Student: The target is phosphohistidine phosphatase SixA from Nitrososphaerota: MDLYLLRHGDSGKRMAVAAGVNTGDAPLTIVGREEIAIIARSVKALNLRISAIVTSPLKRAVQTAKIIAKVLAIENRISIWNDLVPEGNRSKLYNRLNQYTRDSSVLMIGHEPYLSNMMYDMIFQKNRVNQLGRISLKKAGLAKIRVISLTPNISGELRWLLTPKILKLLEKGSSKSKSSAAKNKKKEQV

The starting minibinder is: SDEEKFAKYTRNARRALKKWSRAELIELVKKYGDDSIDADGMTNDELRALSLKYFQKEFINVLAQQ

Backbone model:
Amino acid sequence: MDLYLLRHGDSGKRMAVAAGVNTGDAPLTIVGREEIAIIARSVKALNLRISAIVTSPLKRAVQTAKIIAKVLAIENRISIWNDLVPEGNRSKLYNRLNQYTRDSSVLMIGHEPYLSNMMYDMIFQKNRVNQLGRISLKKAGLAKIRVISLTPNISGELRWLLTPKILKLLEKGSSKSKSSAAKNKKKEQV
Amino acid sequence: SDEEKFAKYTRNARRALKKWSRAELIELVKKYGDDSIDADGMTNDELRALSLKYFQKEFINVLAQQ
Repeated sequence: MDLYLLRHGDSGKRMAVAAGVNTGDAPLTIVGREEIAIIARSVKALNLRISAIVTSPLKRAVQTAKIIAKVLAIENRISIWNDLVPEGNRSKLYNRLNQYTRDSSVLMIGHEPYLSNMMYDMIFQKNRVNQLGRISLKKAGLAKIRVISLTPNISGELRWLLTPKILKLLEKGSSKSKSSAAKNKKKEQV
Repeated sequence: SDEEKFAKYTRNARRALKKWSRAELIELVKKYGDDSIDADGMTNDELRALSLKYFQKEFINVLAQQ
């Protein structure tokens, strides 16, 4: 099973707080939506074969999920999992992953530090995690983990961790690489 | 009313932006502005005025999602 961890896009919480407006469930900013749309095109270009999207119920996460699902044409594959809220229970989340198969590719949309703590649970020995350095997952950042085992304890391999800057550069550069490869292939055939 | 909420938000945002550092103002303008905007070349008053427009734009965005 491949697991993709995406932190939701930029939200309006900072501006709302500055202006004295308390929205506990702030939506994505205009910039956050535009950035997630670019990230979604990078996900499509990487051909990750995402079969299911699971998201935190918070508005910024659901909106992130909907933008990704639209670009991938899988809007009917979104599920809301309450255990993905910032204060949610990771053990219950891992038990719920048992419904997926070995060949499943699941995109999870959540929050920090919850997603980083998932990565620690899968990669490091439990009793040492809090005294080590930290994995940093930026808003609109994406990690790929290959799950090795769900039981008795979750374990996996961190395959890559990409920032939104890298994902945007990847989206921008993919058409240039395809053009060069097509040119080289034609020359070999002549 | 949405007009009263917008007016109150605008007053609060203007007040808050007077307390923001130049670095914070530049960061916001670079985030919301297009590539033609030279935030580093703007005065603090110009940066605050443009930042207020971005605050207002986001408030309208929040209202549109209700």

All structures and binding outcomes here are computed predictions, not measurements.

Binder Gln65, in helix 3, touches target Pro27 and hydrogen-bonds to target Lys59 and Gln63. Does Gln65→His make this a better binder?

Tutor: Yes, it is predicted to, and it becomes the current lead. Histidine keeps the Pro27 contact and the bond from its own backbone to Lys59, but loses the Gln63 bond. These contacts don't explain the gain.

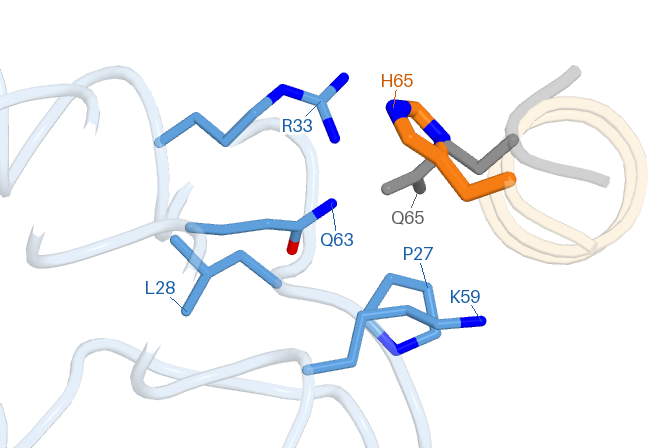
Gln65→His near target Pro27, Lys59 and Gln63, with the old side chain gray, the new one orange and target residues blue. Each close-up shows one of several predicted models, with close polar atoms joined by dashes; the description keeps to bonds found in a majority of the models.

Student: Binder Tyr9, in helix 1, rests against target Ala19 and Val21. True or false: Tyr9→Val would outperform the current lead.

Tutor: False, it is expected to underperform. The shorter valine hardly reaches either residue, which may explain the setback in this design. Binder Phe55 picks up Ala19, but binder Glu27 loses its salt bridge to target Arg14.

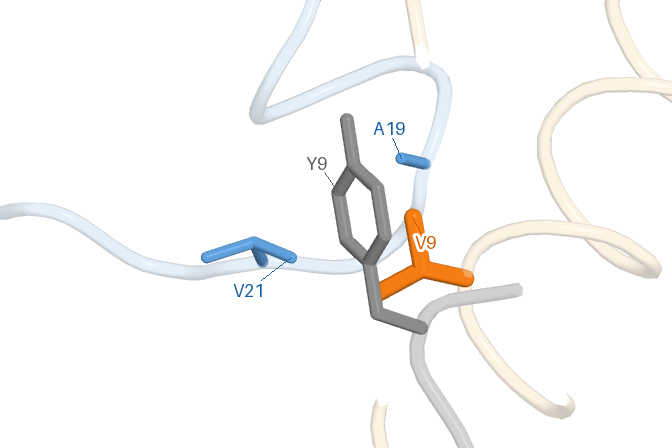
Tyr9→Val beside target Ala19 and Val21.

Student: Binder Ala13, in helix 1, grazes target Ala19, while Phe55, in helix 3, covers target Met15 and Ala18. Would Ala13→Leu/Phe55→Ile disrupt binding?

Tutor: Yes, predicted binding is severely disrupted. Leu13 reaches Ala18, but Ile55 retains only Met15. Binder Leu28 also loses Met15, and binder Lys31 approaches the like-charged target Lys139. Losing the aromatic ring may matter, though the two mutations' effects aren't separated.

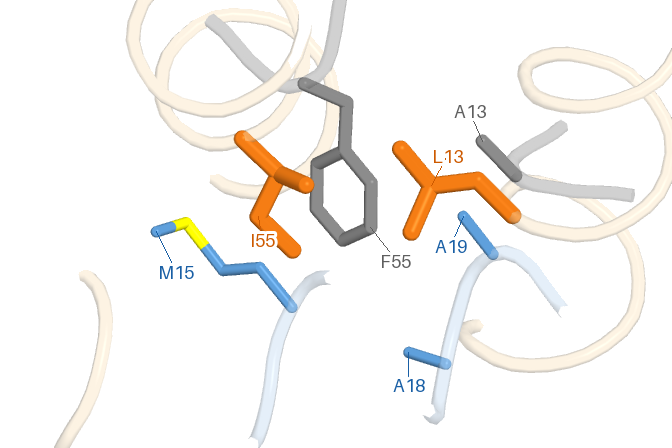
Ala13→Leu/Phe55→Ile with target Met15, Ala18 and Ala19.

Student: In the binder's helix 3, Lys57 touches target Ile30. Its neighbor Glu58 lies against target Met15, Thr29 and Ile30, hydrogen-bonding to the Ile30 backbone. Would Lys57→Ile/Glu58→Lys bind less well than the current lead?

Tutor: Yes, far less well in the prediction. The variant cannot be placed reliably on the target, so there are no trustworthy contacts to explain the loss or implicate either mutation.

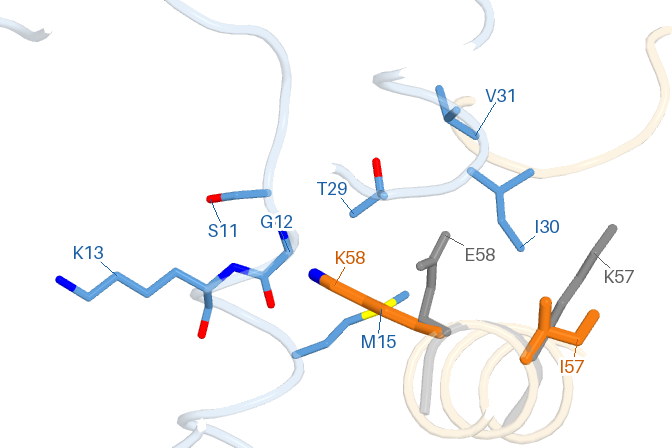
Lys57→Ile/Glu58→Lys laid onto the earlier design's pose, near target Met15, Thr29 and Ile30.

Student: Binder Phe55 spans Met15 and Ala18 on a target helix. Up, down or flat: how does Phe55→Ser alone affect binding?

Tutor: Down, by a large computed margin. Serine touches Met15 but no longer Ala18. A small polar group probably cannot replace a broad ring over this nonpolar patch.

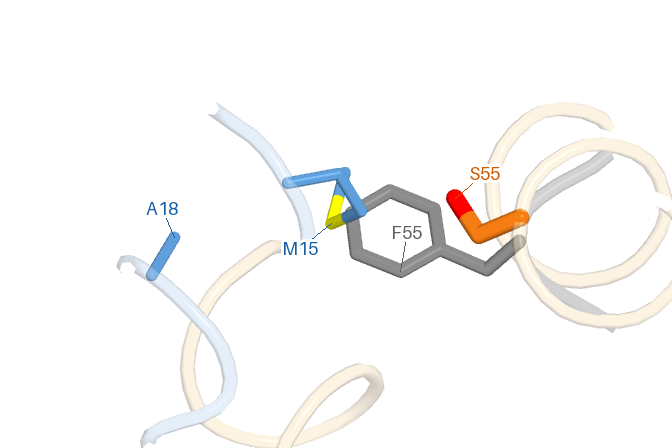
Phe55→Ser beside target Met15 and Ala18.

Student: Binder Lys57 leans on target Ile30. Could Lys57→Trp give a tighter hold?

Tutor: No, the modelled hold is much looser. Tryptophan still touches Ile30, while binder Glu27 loses its salt bridge to target Arg14. The local contacts don't account for so large a drop.

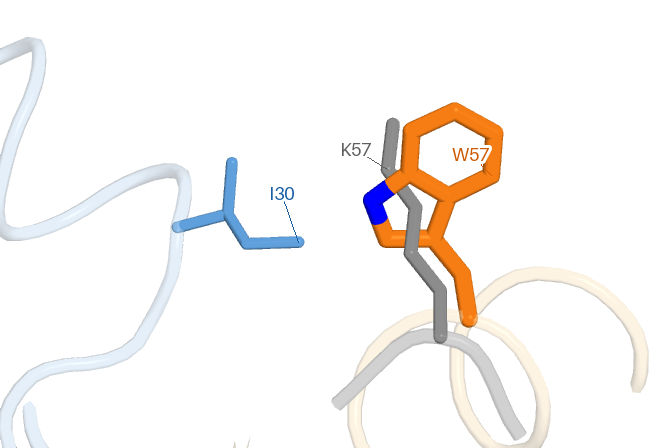
Lys57→Trp next to target Ile30.

Student: Binder Lys31, in helix 2, touches target Asp10 and Val31 and forms a salt bridge with the aspartate. Does Lys31→Gln make a better binder?

Tutor: No, it is predicted to be about the same, so the lead keeps lysine. Glutamine retains only the Val31 contact, suggesting that this salt bridge contributes little.

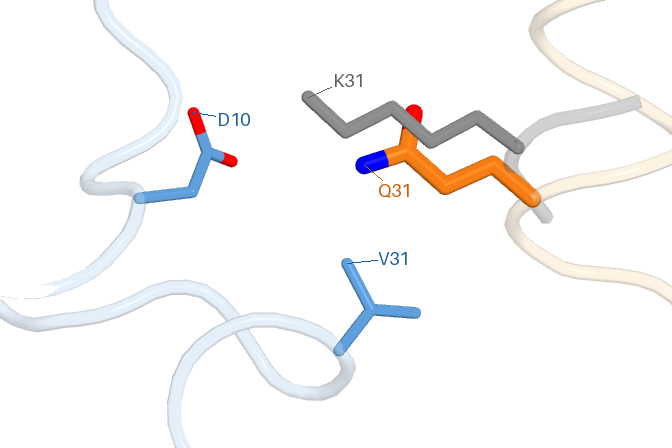
Lys31→Gln with target Asp10 and Val31.

Student: True or false: Lys31→Arg, keeping the positive charge beside target Asp10 and Val31, would outperform the current lead.

Tutor: False, the two are expected to tie. Arginine touches both residues without forming the salt bridge, which again looks dispensable.

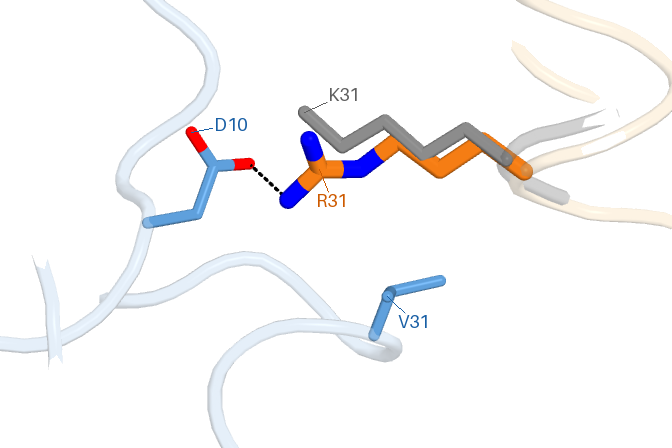
Lys31→Arg with target Asp10 and Val31.

Student: Binder Ala16, in helix 1, meets target Ala18, and binder Val62, in helix 3, meets target Pro27. Would Ala16→Tyr/Val62→Ala disrupt binding?

Tutor: Yes, computed binding suffers. Tyrosine adds target Val17, but Ala62 scarcely reaches Pro27. Binder Tyr9 and Leu28 also lose target Val21 and Met15, respectively. Added bulk may shift the helices, or the smaller residue may leave a gap, and either could be responsible.

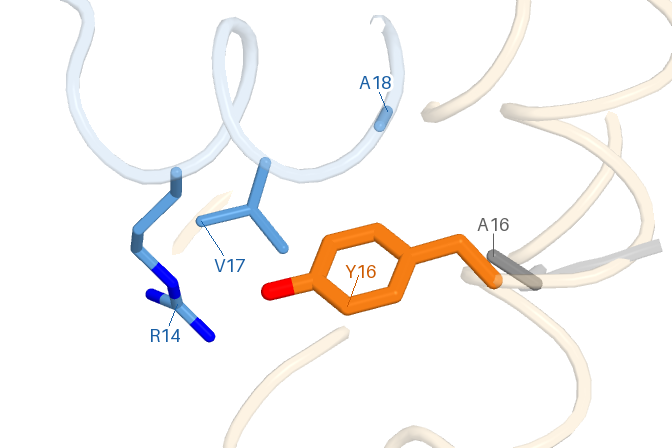
Ala16→Tyr near target Arg14, Val17 and Ala18.

Student: Binder Asn61, in helix 3, touches target Ile30 and hydrogen-bonds to target Arg33 and the backbone of target Leu28. Would Asn61→Thr bind less well?

Tutor: No, it is predicted to bind about as well. Threonine keeps only Ile30, and binder His65 loses its contacts. Binder Leu63 and Gln66 now reach target Ala16 and Pro27, respectively, which may compensate. The lead keeps asparagine.

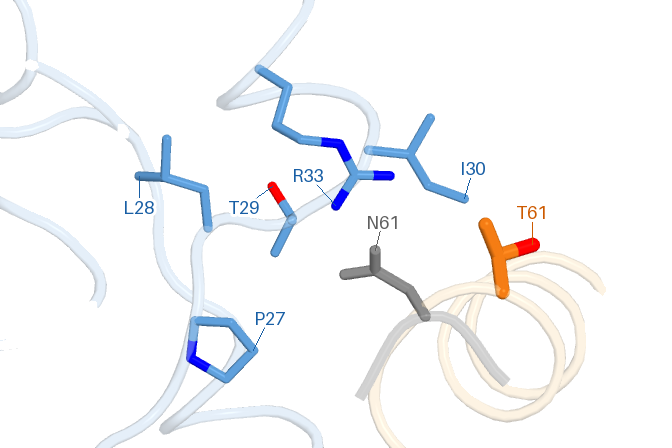
Asn61→Thr near target Leu28, Ile30 and Arg33.

Student: Binder Tyr32, in helix 2, sits against target Met15 and Val31. Binder His65 touches target Pro27 and bonds through its backbone to target Lys59. Up, down or flat for Tyr32→Leu/His65→Asn?

Tutor: Sharply down in the prediction, with no dependable bound arrangement. Removing an aromatic ring beside Met15 could be costly, but neither mutation can be singled out.

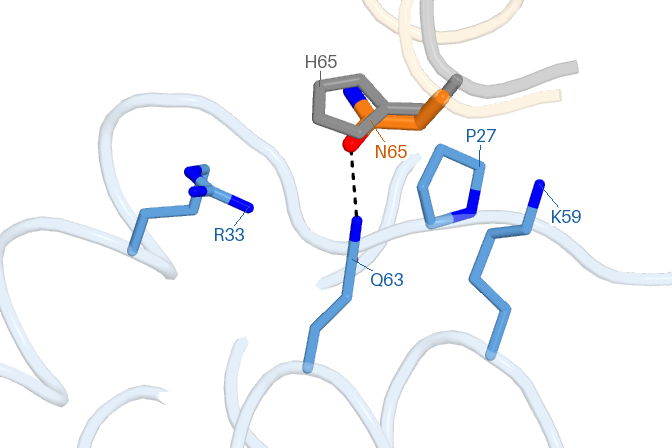
His65→Asn near target Pro27, Lys59 and Gln63.

Student: Binder Asn12, in helix 1, touches target Ala19 and hydrogen-bonds to its backbone. Could Asn12→Trp tighten the hold?

Tutor: No, a looser hold is expected. Tryptophan gives up that bond and meets target Ala18, which binder Ala16 loses. Binder Tyr9 trades target Val21 for a bond to the target's Met15 backbone, and binder Glu27's salt bridge disappears. The large ring probably unsettles a spot suited to a small amide.

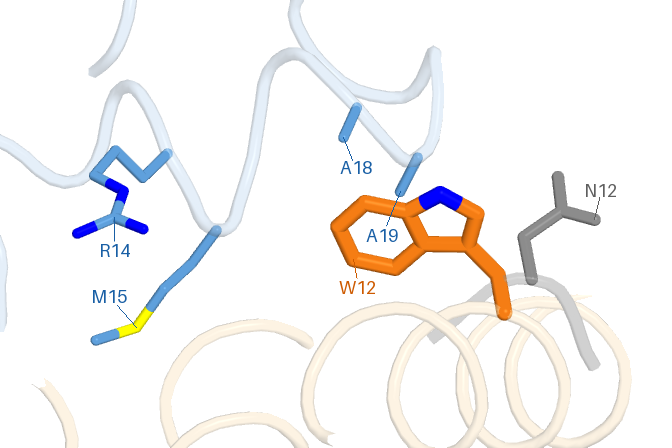
Asn12→Trp near target Met15, Ala18 and Ala19.

Student: Binder Val62 rests on Pro27 in a target loop. Does Val62→Ile improve the binder?

Tutor: No, computed binding is essentially unchanged, and valine stays. Isoleucine keeps Pro27 and adds target Thr23, while binder Lys57 loses target Ile30. The changes may cancel.

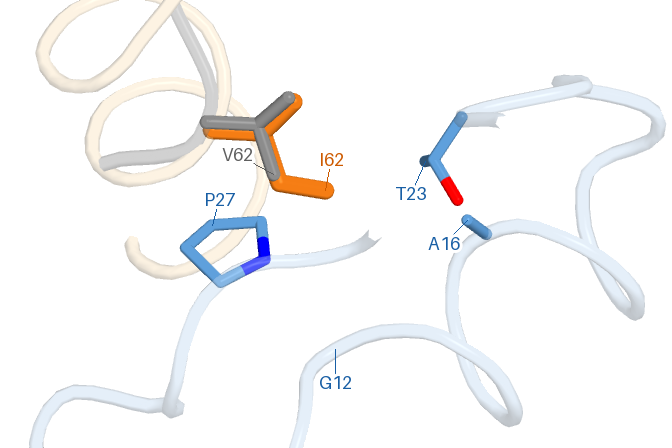
Val62→Ile near target Thr23 and Pro27.

Student: Binder Glu24, in helix 2, forms a salt bridge with target Arg14, and binder Phe55 covers target Met15 and Ala18. True or false: Glu24→Asp/Phe55→Tyr would outperform the current lead.

Tutor: False, it is predicted to fall far behind, and its placement is uncertain. The shorter acid might miss Arg14, or the added hydroxyl might suit the nonpolar patch poorly, but no reliable contacts support either guess.

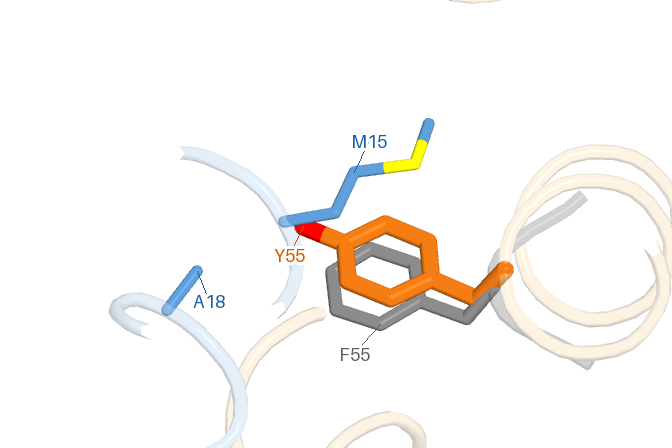
Phe55→Tyr beside target Met15 and Ala18.

Student: Gln66, at the binder's tail, only brushes target Lys59. Would Gln66→Ile disrupt binding?

Tutor: No, modelled binding looks undisturbed. Isoleucine meets target Thr23 and Pro27, and binder Leu63 reaches target Ala16. However, binder Asn61 loses both hydrogen bonds and His65 leaves Pro27. It seems an even trade, and the lead stays as it is.

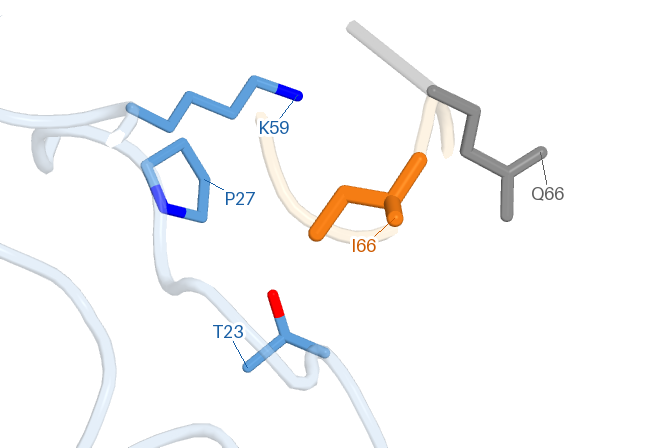
Gln66→Ile near target Thr23, Pro27 and Lys59.

Student: In helix 2, binder Glu27 pairs with target Arg14, while binder Lys31 pairs with target Asp10 and touches target Val31. Would Glu27→Trp/Lys31→Met bind less well?

Tutor: Yes, less well by prediction. Both new side chains touch the same partners, but neither can form a salt bridge. Since position 31 tolerates losing its bridge, Glu27 is the likelier cause, though this variant doesn't isolate it.

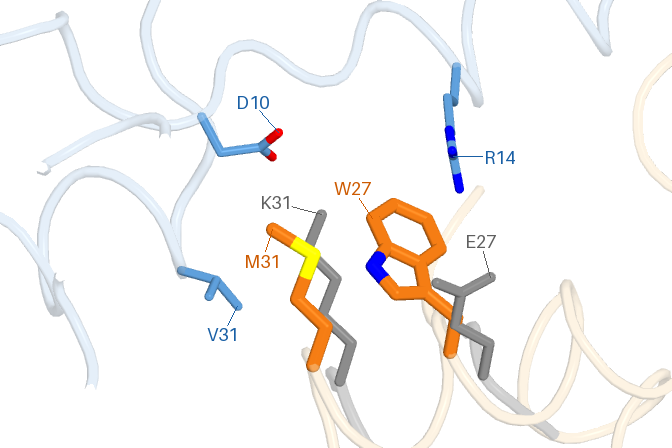
Glu27→Trp/Lys31→Met with target Asp10, Arg14 and Val31.

Student: Binder Glu58 contacts target Met15, Thr29 and Ile30, with a hydrogen bond to the Ile30 backbone. Could Glu58→Trp give a tighter hold?

Tutor: Yes, a much tighter predicted hold, making this the current lead. Tryptophan bonds to the backbone of target Ser11 and nestles against target Gly12, Met15, Ala16 and Val21. Binder Tyr32 gains target Thr29 and a bond to target Asp10, and binder Phe55 gains target Ala19, though binder Tyr9, Lys31 and Lys57 shed some packing. The indole probably fills a largely nonpolar hollow while its NH satisfies a backbone carbonyl.

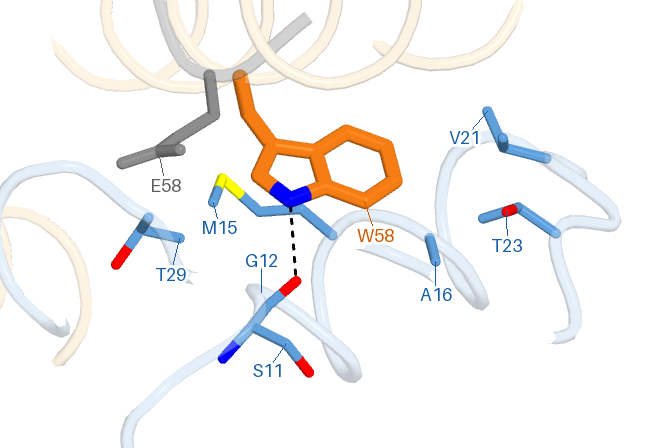
Glu58→Trp among target Ser11, Gly12, Met15, Ala16 and Val21.

Student: In helix 1, binder Lys8 has no lasting target contact, and Tyr9 now rests only on target Val21. Does Lys8→Glu/Tyr9→Val make a better binder?

Tutor: Yes, it is predicted to, and both mutations are kept. Glu8 also makes no steady contact, and Val9 merely skims target Ala19 and Val21. Binder Trp58 loses target Gly12 and Val21, and binder Phe59 loses Ala19, so contacts don't explain the gain. Tyr9→Val alone hurts the earlier lead. Perhaps tyrosine matters less once Trp58 is present, or the charge reversal helps.

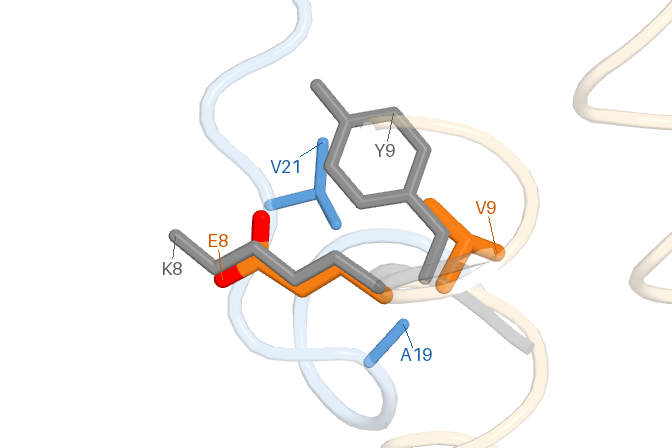
Lys8→Glu/Tyr9→Val near target Ala19 and Val21.

Student: Which design is best overall?

Tutor: The one carrying Lys8→Glu/Tyr9→Val/Glu58→Trp/Gln65→His, with a confidently modelled interface and far better predicted binding than the start: SDEEKFAEVTRNARRALKKWSRAELIELVKKYGDDSIDADGMTNDELRALSLKYFQKWFINVLAHQ

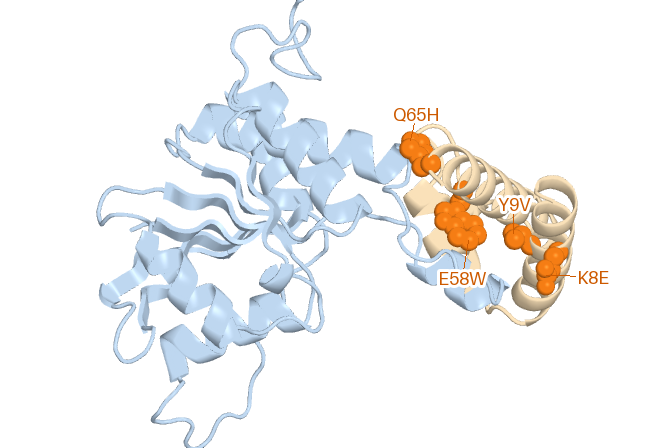
The final complex, with the target pale blue, the binder pale orange and side chains that differ from the start as orange spheres.

Student: What does this target want from a binder?

Tutor: The predictions favor aromatic side chains around the target helix bearing Met15, Ala16, Ala18 and Ala19. The clearest cases are binder Trp58, which combines nonpolar packing with a hydrogen bond to the target backbone, and Phe55, since every variant replacing it fares far worse. Binder Tyr32 probably belongs with them, though it is never changed alone.

Around that core, they favor a small hydrogen-bonding residue at binder position 12 and, less certainly, glutamates at 24 and 27 facing target Arg14. Histidine is preferred to glutamine at binder position 65. Positions 31, 61, 62 and 66 tolerate the single mutations tried without gaining from them, and the outcome with valine at 9 depends on the accompanying mutations.

They argue against tryptophan at binder position 12 or 57, against giving up the salt bridges to target Arg14, and against a small polar residue in place of binder Phe55.